How does the starting design sit on its target? The target is a bacterial DUF192 domain-containing protein, and the binder is a nanobody, a single antibody domain that reaches out with three loops, CDR1 to CDR3. Both are numbered sequentially along the chains shown here.

Target sequence: MRVISTRRFAQFLIPFLAFGAVACSPVDARAPQTASKATASPLALIPAKFGEIELQLELARTPQEQQTGLMNRKSLPENQGMLFIFEQEKTLGFWMKNTLIPLSIAFLNSKLEIVDIQEMQALDETTHISLKPALYALEMNQAWFKKHSIQVGTKLTVSLPEAASQP

Starting design: QVQLVETGGGLVQAGGSLRLSCAASGNISSFNGAGWFRQAPGKQRELVAAIISSTGIIYADSVKGRFTISRDNTKGSVYLQMNSLKPEDTAVYYCAANAKPFYRTVHIYWGRGTQVTVSS

The predicted pose of the binder on its target:
């Protein structure tokens, strides 16, 4: 009858973790907090690859996550980035207001193939529009794709969680 | 509500010219960028030309030297002058514009498109 207790409350094993709050797993401590606002955490990092080159990605799926993106970040670790996941393949637009670090953006089609790469300056109000329809956008530190010889046509390998499993 | 309306499409012989116009309802002076995209049968929609800043203009390689984008801020109109047309330019042409953004992602407004057919 009621399945809410099995999914939501099974993830709340907080009483068993209370004795070691320092070692508390973020996955098990799911409660509404101010940190739930588009705050990226290490637990949101998904491993990905371009060929043999490894990277770690924060995911931006919800409108709130996508609106914030990497705004107000003072730095981004090397080989970490943000993958924006949209619902429909379409022409995408990005800009860098309130974005304090320079970024490179790759636009990817539904096959996870790069169709366009652009360099974006911090705080630049120029609109960056994808040259072709894209289902994903991948932001990395400036010049990251060039540094690793990643070009248009290269495919990203990643296993994305299914959105239908979310509450 | 913003609406974009394209005019100036039609049938033209190869080597000919057309001028597309895009008019916006609403306050076009609040738009940050504007451009033209096209979609041929069985192809993906692709950029043709765009005004991306006060001084920045982008053209697709296939149209450089033949097409010219321009903007009339007084009328809030965007134009695409298409010269030396080829059969490969046959497509539905879409006007696109974005309002000044407030977030990392930008909303793009689209017209319904105008057919351009270039006969050999």

The long CDR3 does most of the work. Its backbone pairs with the target's at Q67, G93 and W95, through the binder's R104 and V106. R104 also forms a salt bridge with the target's E139 and hydrogen-bonds to T99, while P101, T105 and V106 rest against a surface rich in aromatic residues, F86, F94 and W95. To one side, N32 in CDR1 and N98 in CDR3 each hydrogen-bond to T127, and I52 in CDR2 lies against T126. Framework residues F37, Q44, L47 and W110 cover T91, L131 and P133.

All structures and binding effects described here come from computation; nothing was measured. Each design below is compared with the best one so far, called the reference, which at first is the starting design.

## I58R

Tell me whether I58R leaves the binder binding the target better or worse than the reference.

Better, and by a large margin in the prediction, so I58R is carried forward. I58 sits in CDR2 and makes no lasting contact with the target. R58 forms a salt bridge with the target's D116. The likely reason is charge: a positive side chain now meets a negative one where an oily side chain had no partner.

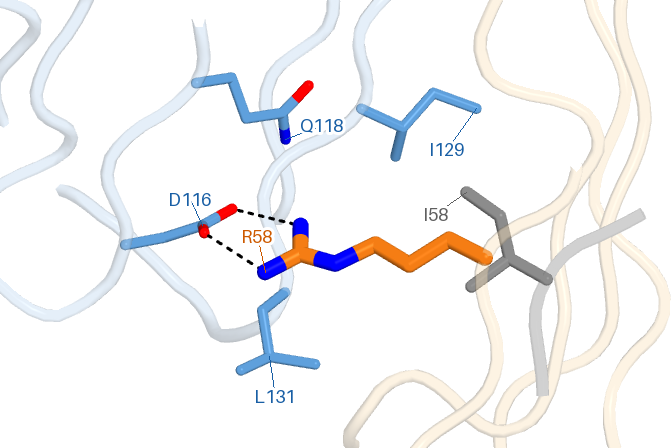
Close-up of I58R, with the old side chain in gray, the new one in orange and the target's D116, Q118, I129 and L131 in blue. Here and below, any dashes link polar atoms that lie close in one sampled model; the description keeps to bonds found in a majority of the models.

## R104W

Is binding to the target enhanced by the R104W design?

No, it is predicted to be greatly diminished, and the reference stays as it is. R104, in the middle of CDR3, pairs with the backbone of Q67 and W95, lies against Q67 and M71, hydrogen-bonds to T99 and bridges to E139. With W104 the model settles on no reliable bound arrangement, so there are no new contacts to read. Tryptophan is large and aromatic but carries no charge, so it presumably cannot replace arginine's link to E139.

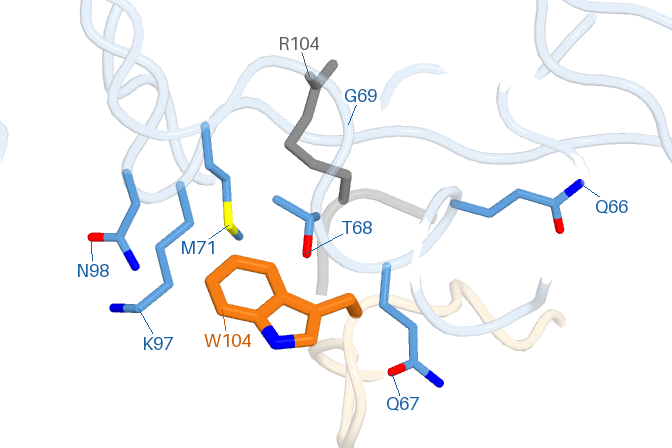
Close-up of R104W, with the variant laid onto the earlier design's pose near the target's Q66, Q67, G69 and M71.

## I52V

Is the I52V design a stronger binder?

Yes, stronger by prediction, and V52 joins the reference. In the reference, the backbone of I52, in CDR2, hydrogen-bonds to T126. V52 instead pairs backbone to backbone with T127 and rests its side chain against T126. Nearby, R58 gains a hydrogen bond to the backbone of I129. Valine is still oily but slightly smaller, which may suit this spot better.

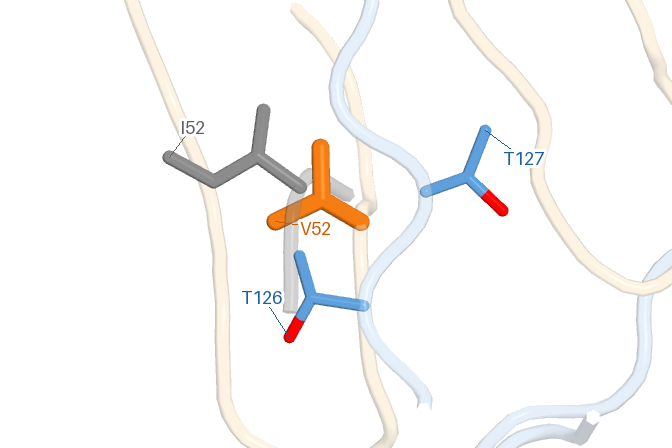
Close-up of I52V beside the target's T126 and T127.

## F31I, N32S, S54A and Y103G

If it isn't too much trouble, could you let me know whether F31I, N32S, S54A and Y103G together are likely to hurt the interaction with the target?

No, the interaction is predicted to stay about the same, and the reference is kept. Residues 31 (CDR1) and 54 (CDR2) have no lasting contact before or after. S32 loses N32's hydrogen bond to T127. In CDR3, G103 gives up the tyrosine's packing against Q67 but keeps the backbone hydrogen bond to W95, and K100 no longer rests on W95. The lost contacts don't explain the level result, and the four changes can't be judged separately.

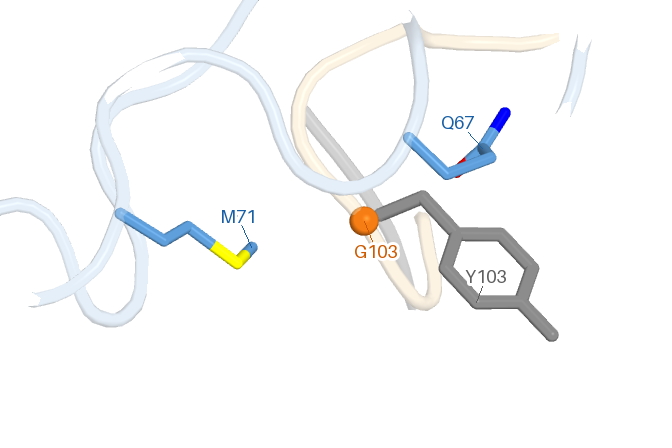
Close-up of Y103G, one of the four changes, beside the target's Q67 and M71.

## P101L

Would P101L be considered an affinity-maturing change?

No, it is predicted to erode affinity, and the reference stays. P101, in CDR3, lies against W95. L101 makes only slight contact with W95 and K97, and its neighbor V106 loses its packing on F94 and T127. Leucine is also oily, so shape is the likelier culprit: it is more flexible than proline's rigid ring.

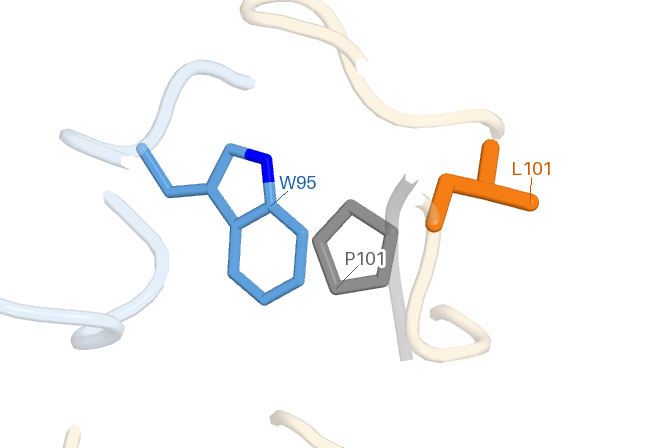
Close-up of P101L beside the target's W95.

## Y109L

Is Y109L likely to be harmful to binding?

Yes, likely harmful by prediction, so Y109 remains. It lies near the end of CDR3, and neither the tyrosine nor the leucine makes a lasting contact with the target. The contacts therefore don't explain the loss. An effect within the binder itself is possible, but nothing here shows one.

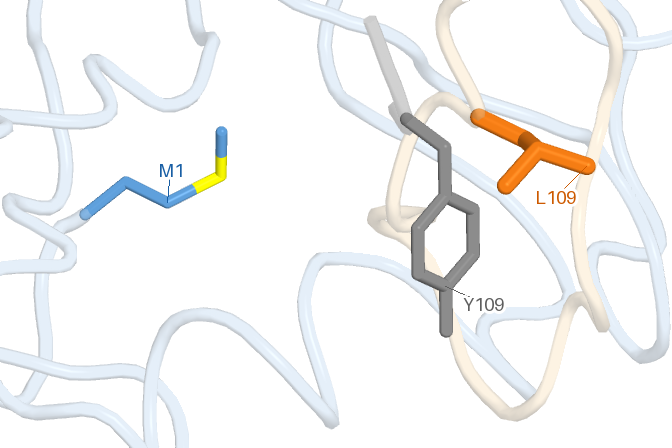
Close-up of Y109L, with the target's M1 drawn.

## N32G

Tell me whether N32G leaves the binder binding the target better or worse than the reference.

Worse, the model predicts, and N32 is kept. N32, in CDR1, hydrogen-bonds to T127, while G32 only grazes it. Glycine has no side chain to offer a polar partner and loosens the backbone, and either could contribute. The lost hydrogen bond may not be the whole story, since N32S also lost it in a group of changes that came out level.

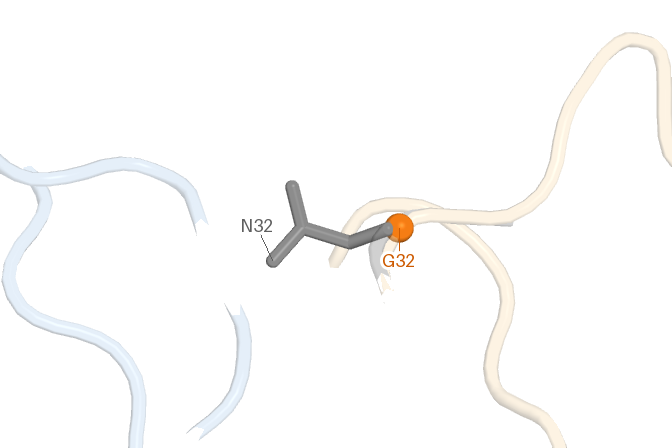
Close-up of N32G, with the old binder laid onto the new pose and no target residue close enough to be drawn.

## R104S

Is binding to the target enhanced by the R104S design?

No, it is predicted to be greatly diminished, and R104 stays in the reference. As before, this arginine combines backbone pairing with Q67 and W95, a hydrogen bond to T99 and a salt bridge with E139. With S104 the model again finds no dependable bound arrangement. Serine is polar but short and uncharged, so it probably cannot stand in for arginine's long, positive side chain.

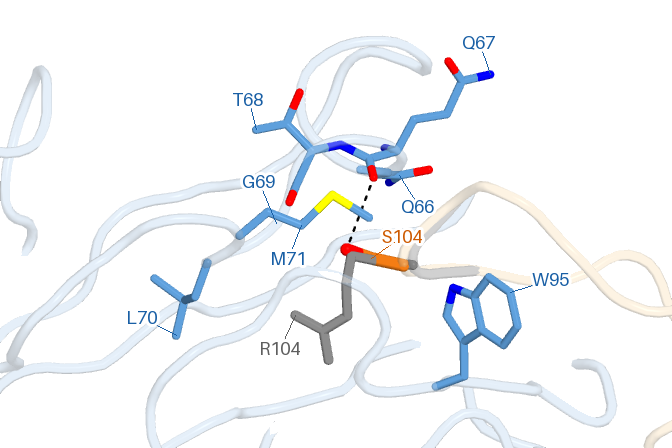
Close-up of R104S among the target's Q66, Q67, M71 and W95.

## S30D, G33L, A99L and I108L

Is the design with S30D, G33L, A99L and I108L a stronger binder?

No, it's a weaker binder by prediction, and none of the four is carried forward. Residues 30 and 33 (CDR1) and 99 (CDR3) have no lasting contact in either version. L108, in CDR3, keeps I108's packing on T91 and adds I129. But the whole binder shifts: N32 loses its hydrogen bond to T127, and V106 loses F94 and T127, while T105 gains only F84. Those losses fit the result, though no single change can be blamed.

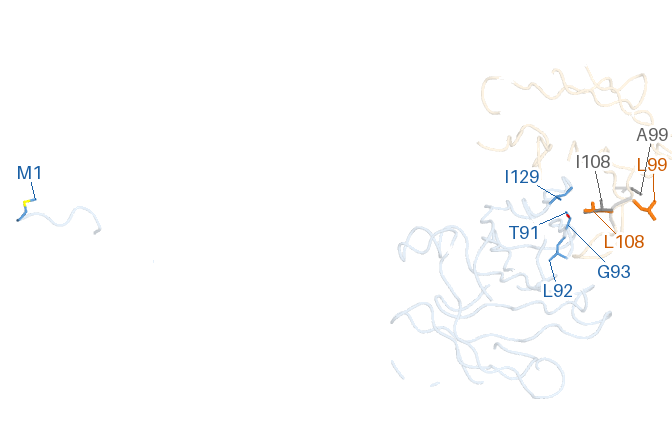
Close-up of I108L and A99L, with the target's T91, L92, G93 and I129 drawn.

## T105L

If it isn't too much trouble, could you let me know whether T105L is likely to hurt the interaction with the target?

No, it should actually help, according to the prediction, and L105 enters the reference. T105, in CDR3, rests on Q66, F86 and F94, and L105 touches the same three residues. What differs is the side chain: leucine is larger and fully oily, which probably suits two phenylalanines better than threonine does.

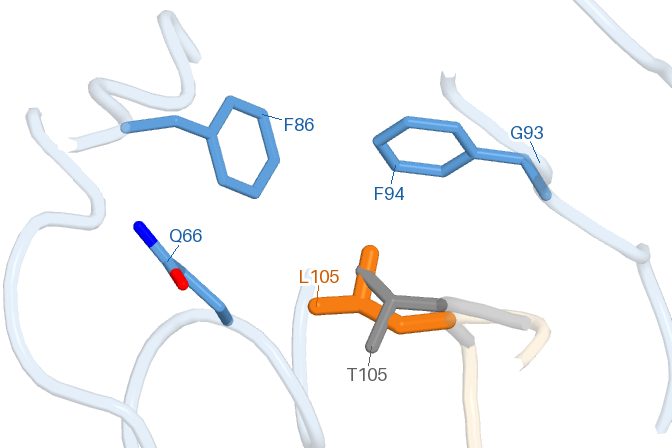
Close-up of T105L against the target's Q66, F86, G93 and F94.

## V52T, S53Q, N98H and V106N

Would V52T, S53Q, N98H and V106N together be considered an affinity-maturing change?

No, the set is predicted to erode affinity severely, and the reference is unchanged. In CDR2, V52 and S53 lie against T126, and V52 also pairs with T127's backbone. In CDR3, N98 hydrogen-bonds to T127, while V106 pairs with G93 and packs among G93, F94, W95 and T127. With all four changed, the model finds no trustworthy bound arrangement. Placing polar asparagine where V106 met an oily surface is a plausible contributor, but the set doesn't isolate it.

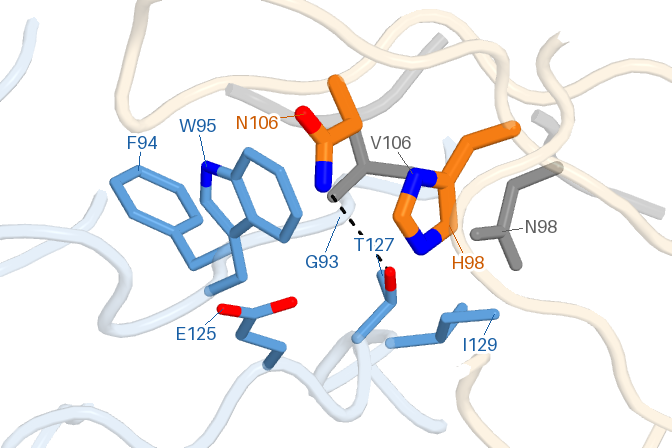
Close-up of V106N and N98H near the target's G93, F94, W95 and T127.

## N98L, K100R, F102D and Y103G

Are N98L, K100R, F102D and Y103G, all in CDR3, likely to be harmful to binding?

No, likely beneficial together, by prediction, and all four are carried forward. L98 trades N98's hydrogen bond to T127 for packing on T127 and I129. R100 stays against W95, as K100 did, and adds a hydrogen bond to the backbone of E125. D102 forms a salt bridge with K97, where F102 had only a glancing contact with W95. G103 loses the packing on Q67 but keeps its backbone bond to W95. Elsewhere, N32 loses its hydrogen bond to T127 and P101 its packing on W95. The new opposite-charge pair may help, but credit can't be divided among the four.

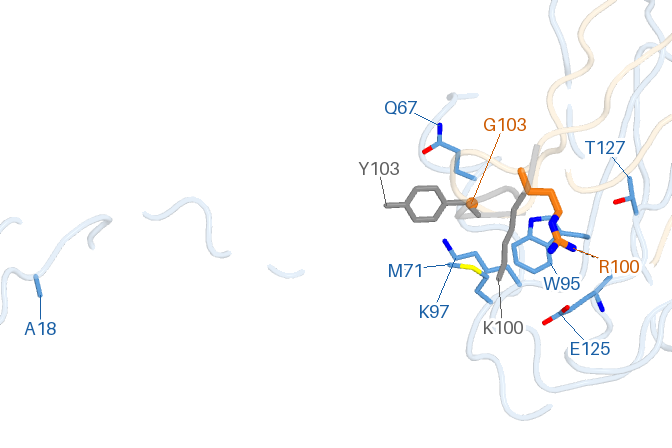
Close-up of K100R and Y103G, with the target's Q67, W95, K97 and E125 drawn.

## S53D, L98G, R104K and L105R

Tell me whether S53D, L98G, R104K and L105R together leave the binder binding the target better or worse than the reference.

Far worse, in the model's estimate, and the reference stays. D53 has no lasting contact, and G98 only skims T127 and I129, where L98 packed. K104 keeps the salt bridge with E139 and the bond to T99. R105 still lies on F86 and F94 but loses Q66 and comes close to K90, another positive charge. The binder also shifts, and framework residues Q44 and L47 lose contacts with E89, P133 and L131. Repulsion between R105 and K90 is one likely factor among several.

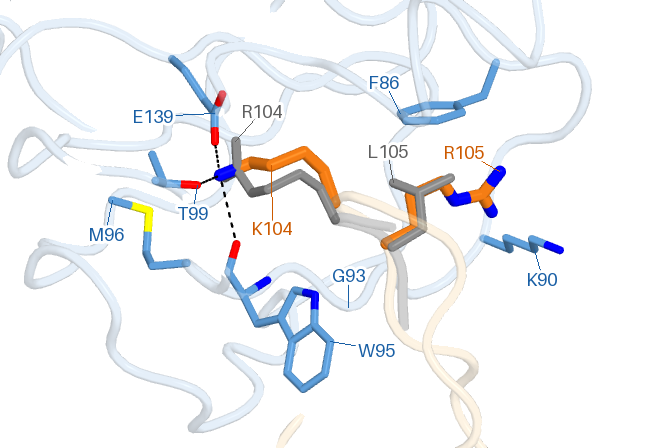
Close-up of R104K and L105R near the target's F86, K90, W95 and E139.

## N32S

Is binding to the target enhanced by the N32S design?

No, it is predicted to be essentially unaltered, and N32 is kept. In the current reference N32 has already lost its hydrogen bond and only brushes T127; S32 does the same. Swapping one small polar side chain for another probably matters little here.

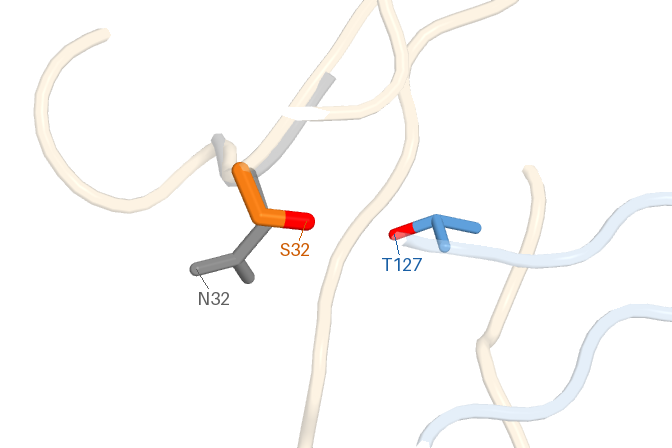
Close-up of N32S beside the target's T127.

## F31I, S54P, R100Y and P101G

Is the design with F31I, S54P, R100Y and P101G a stronger binder?

Yes, stronger by prediction, and all four changes enter the reference. Residues 31, 54 and 101 make no lasting contact before or after. Y100 keeps R100's packing on W95 and its hydrogen bond to the backbone of E125, and now also lies against E125 and T127. I108 gains I129. In exchange, D102 swaps its salt bridge with K97 for packing on Q67, and L105 lets go of Q66. Tyrosine's aromatic ring is a natural partner for W95, though the other three changes may contribute too.

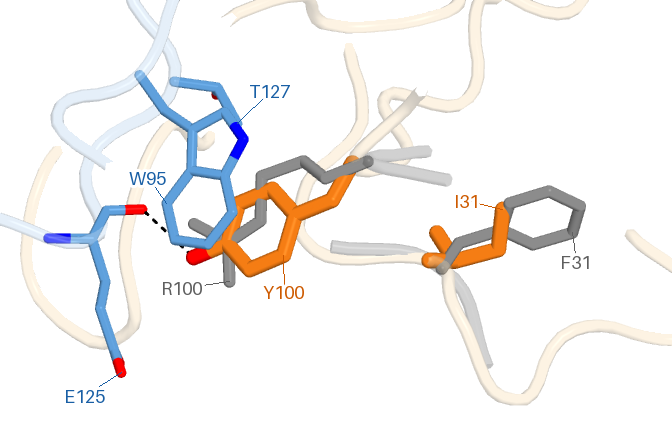
Close-up of R100Y and F31I, with the target's W95, E125 and T127 drawn.

## Y100F

If it isn't too much trouble, could you let me know whether Y100F is likely to hurt the interaction with the target?

No, the interaction probably stays the same, by prediction, and Y100 is retained. F100 keeps the packing on W95, E125 and T127 but loses the hydrogen bond to E125's backbone. This suggests that the aromatic ring matters more here than the hydroxyl.

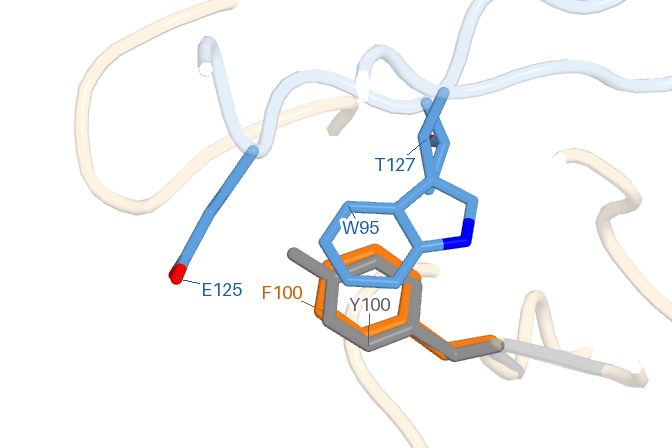
Close-up of Y100F beside the target's W95, E125 and T127.

## The final design

Which design ends up best? It is the one that took in F31I, S54P, R100Y and P101G, on top of I58R, I52V, T105L, N98L, F102D and Y103G. It is predicted to bind far better than the starting design.

Final design: QVQLVETGGGLVQAGGSLRLSCAASGNISSINGAGWFRQAPGKQRELVAAIVSPTGIRYADSVKGRFTISRDNTKGSVYLQMNSLKPEDTAVYYCAALAYGDGRLVHIYWGRGTQVTVSS

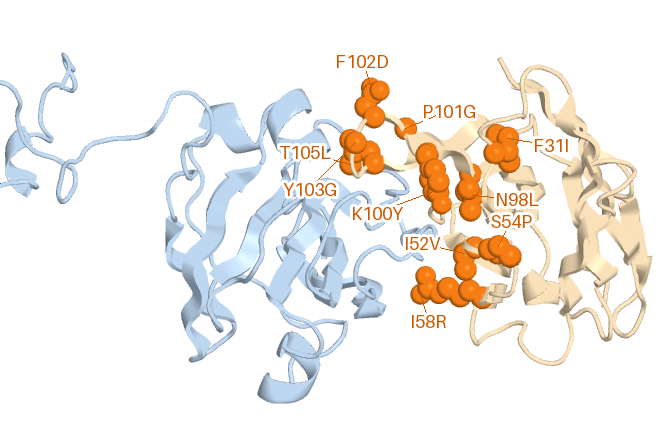
The whole final complex, with the target in pale blue, the binder in pale orange and the side chains that differ from the start as orange spheres.

## What this target wants from a binder

Which positions carry the interface? The predictions favor keeping arginine at 104, where it meets E139, T99 and the backbone of W95. Tryptophan and serine there each cost a great deal, and lysine appeared only in a failing group, so it remains untested alone. Arginine at 58 is the clearest single gain, pairing with D116.

Where do oily side chains belong? Leucine at 105 suits F86 and F94, and valine at 52 suits the stretch at T126 and T127. V106 sits among G93, F94 and W95, and its one replacement, asparagine, came in a group that failed badly. Leucine at 98 fits beside I129, though it was only ever tested in company. At 100, an aromatic ring against W95 looks favorable, with or without tyrosine's hydroxyl.

What should be avoided? The predictions speak against losing the charge at 104 and against glycine at 32, where serine is tolerated. A positive charge at 105, close to K90, looks risky, though it was never tried alone. Y109 is best left in place even though its contacts don't say why. P101 depends on its surroundings: leucine hurt while the proline rested on W95, yet glycine was accepted, as part of a group, once that contact had gone.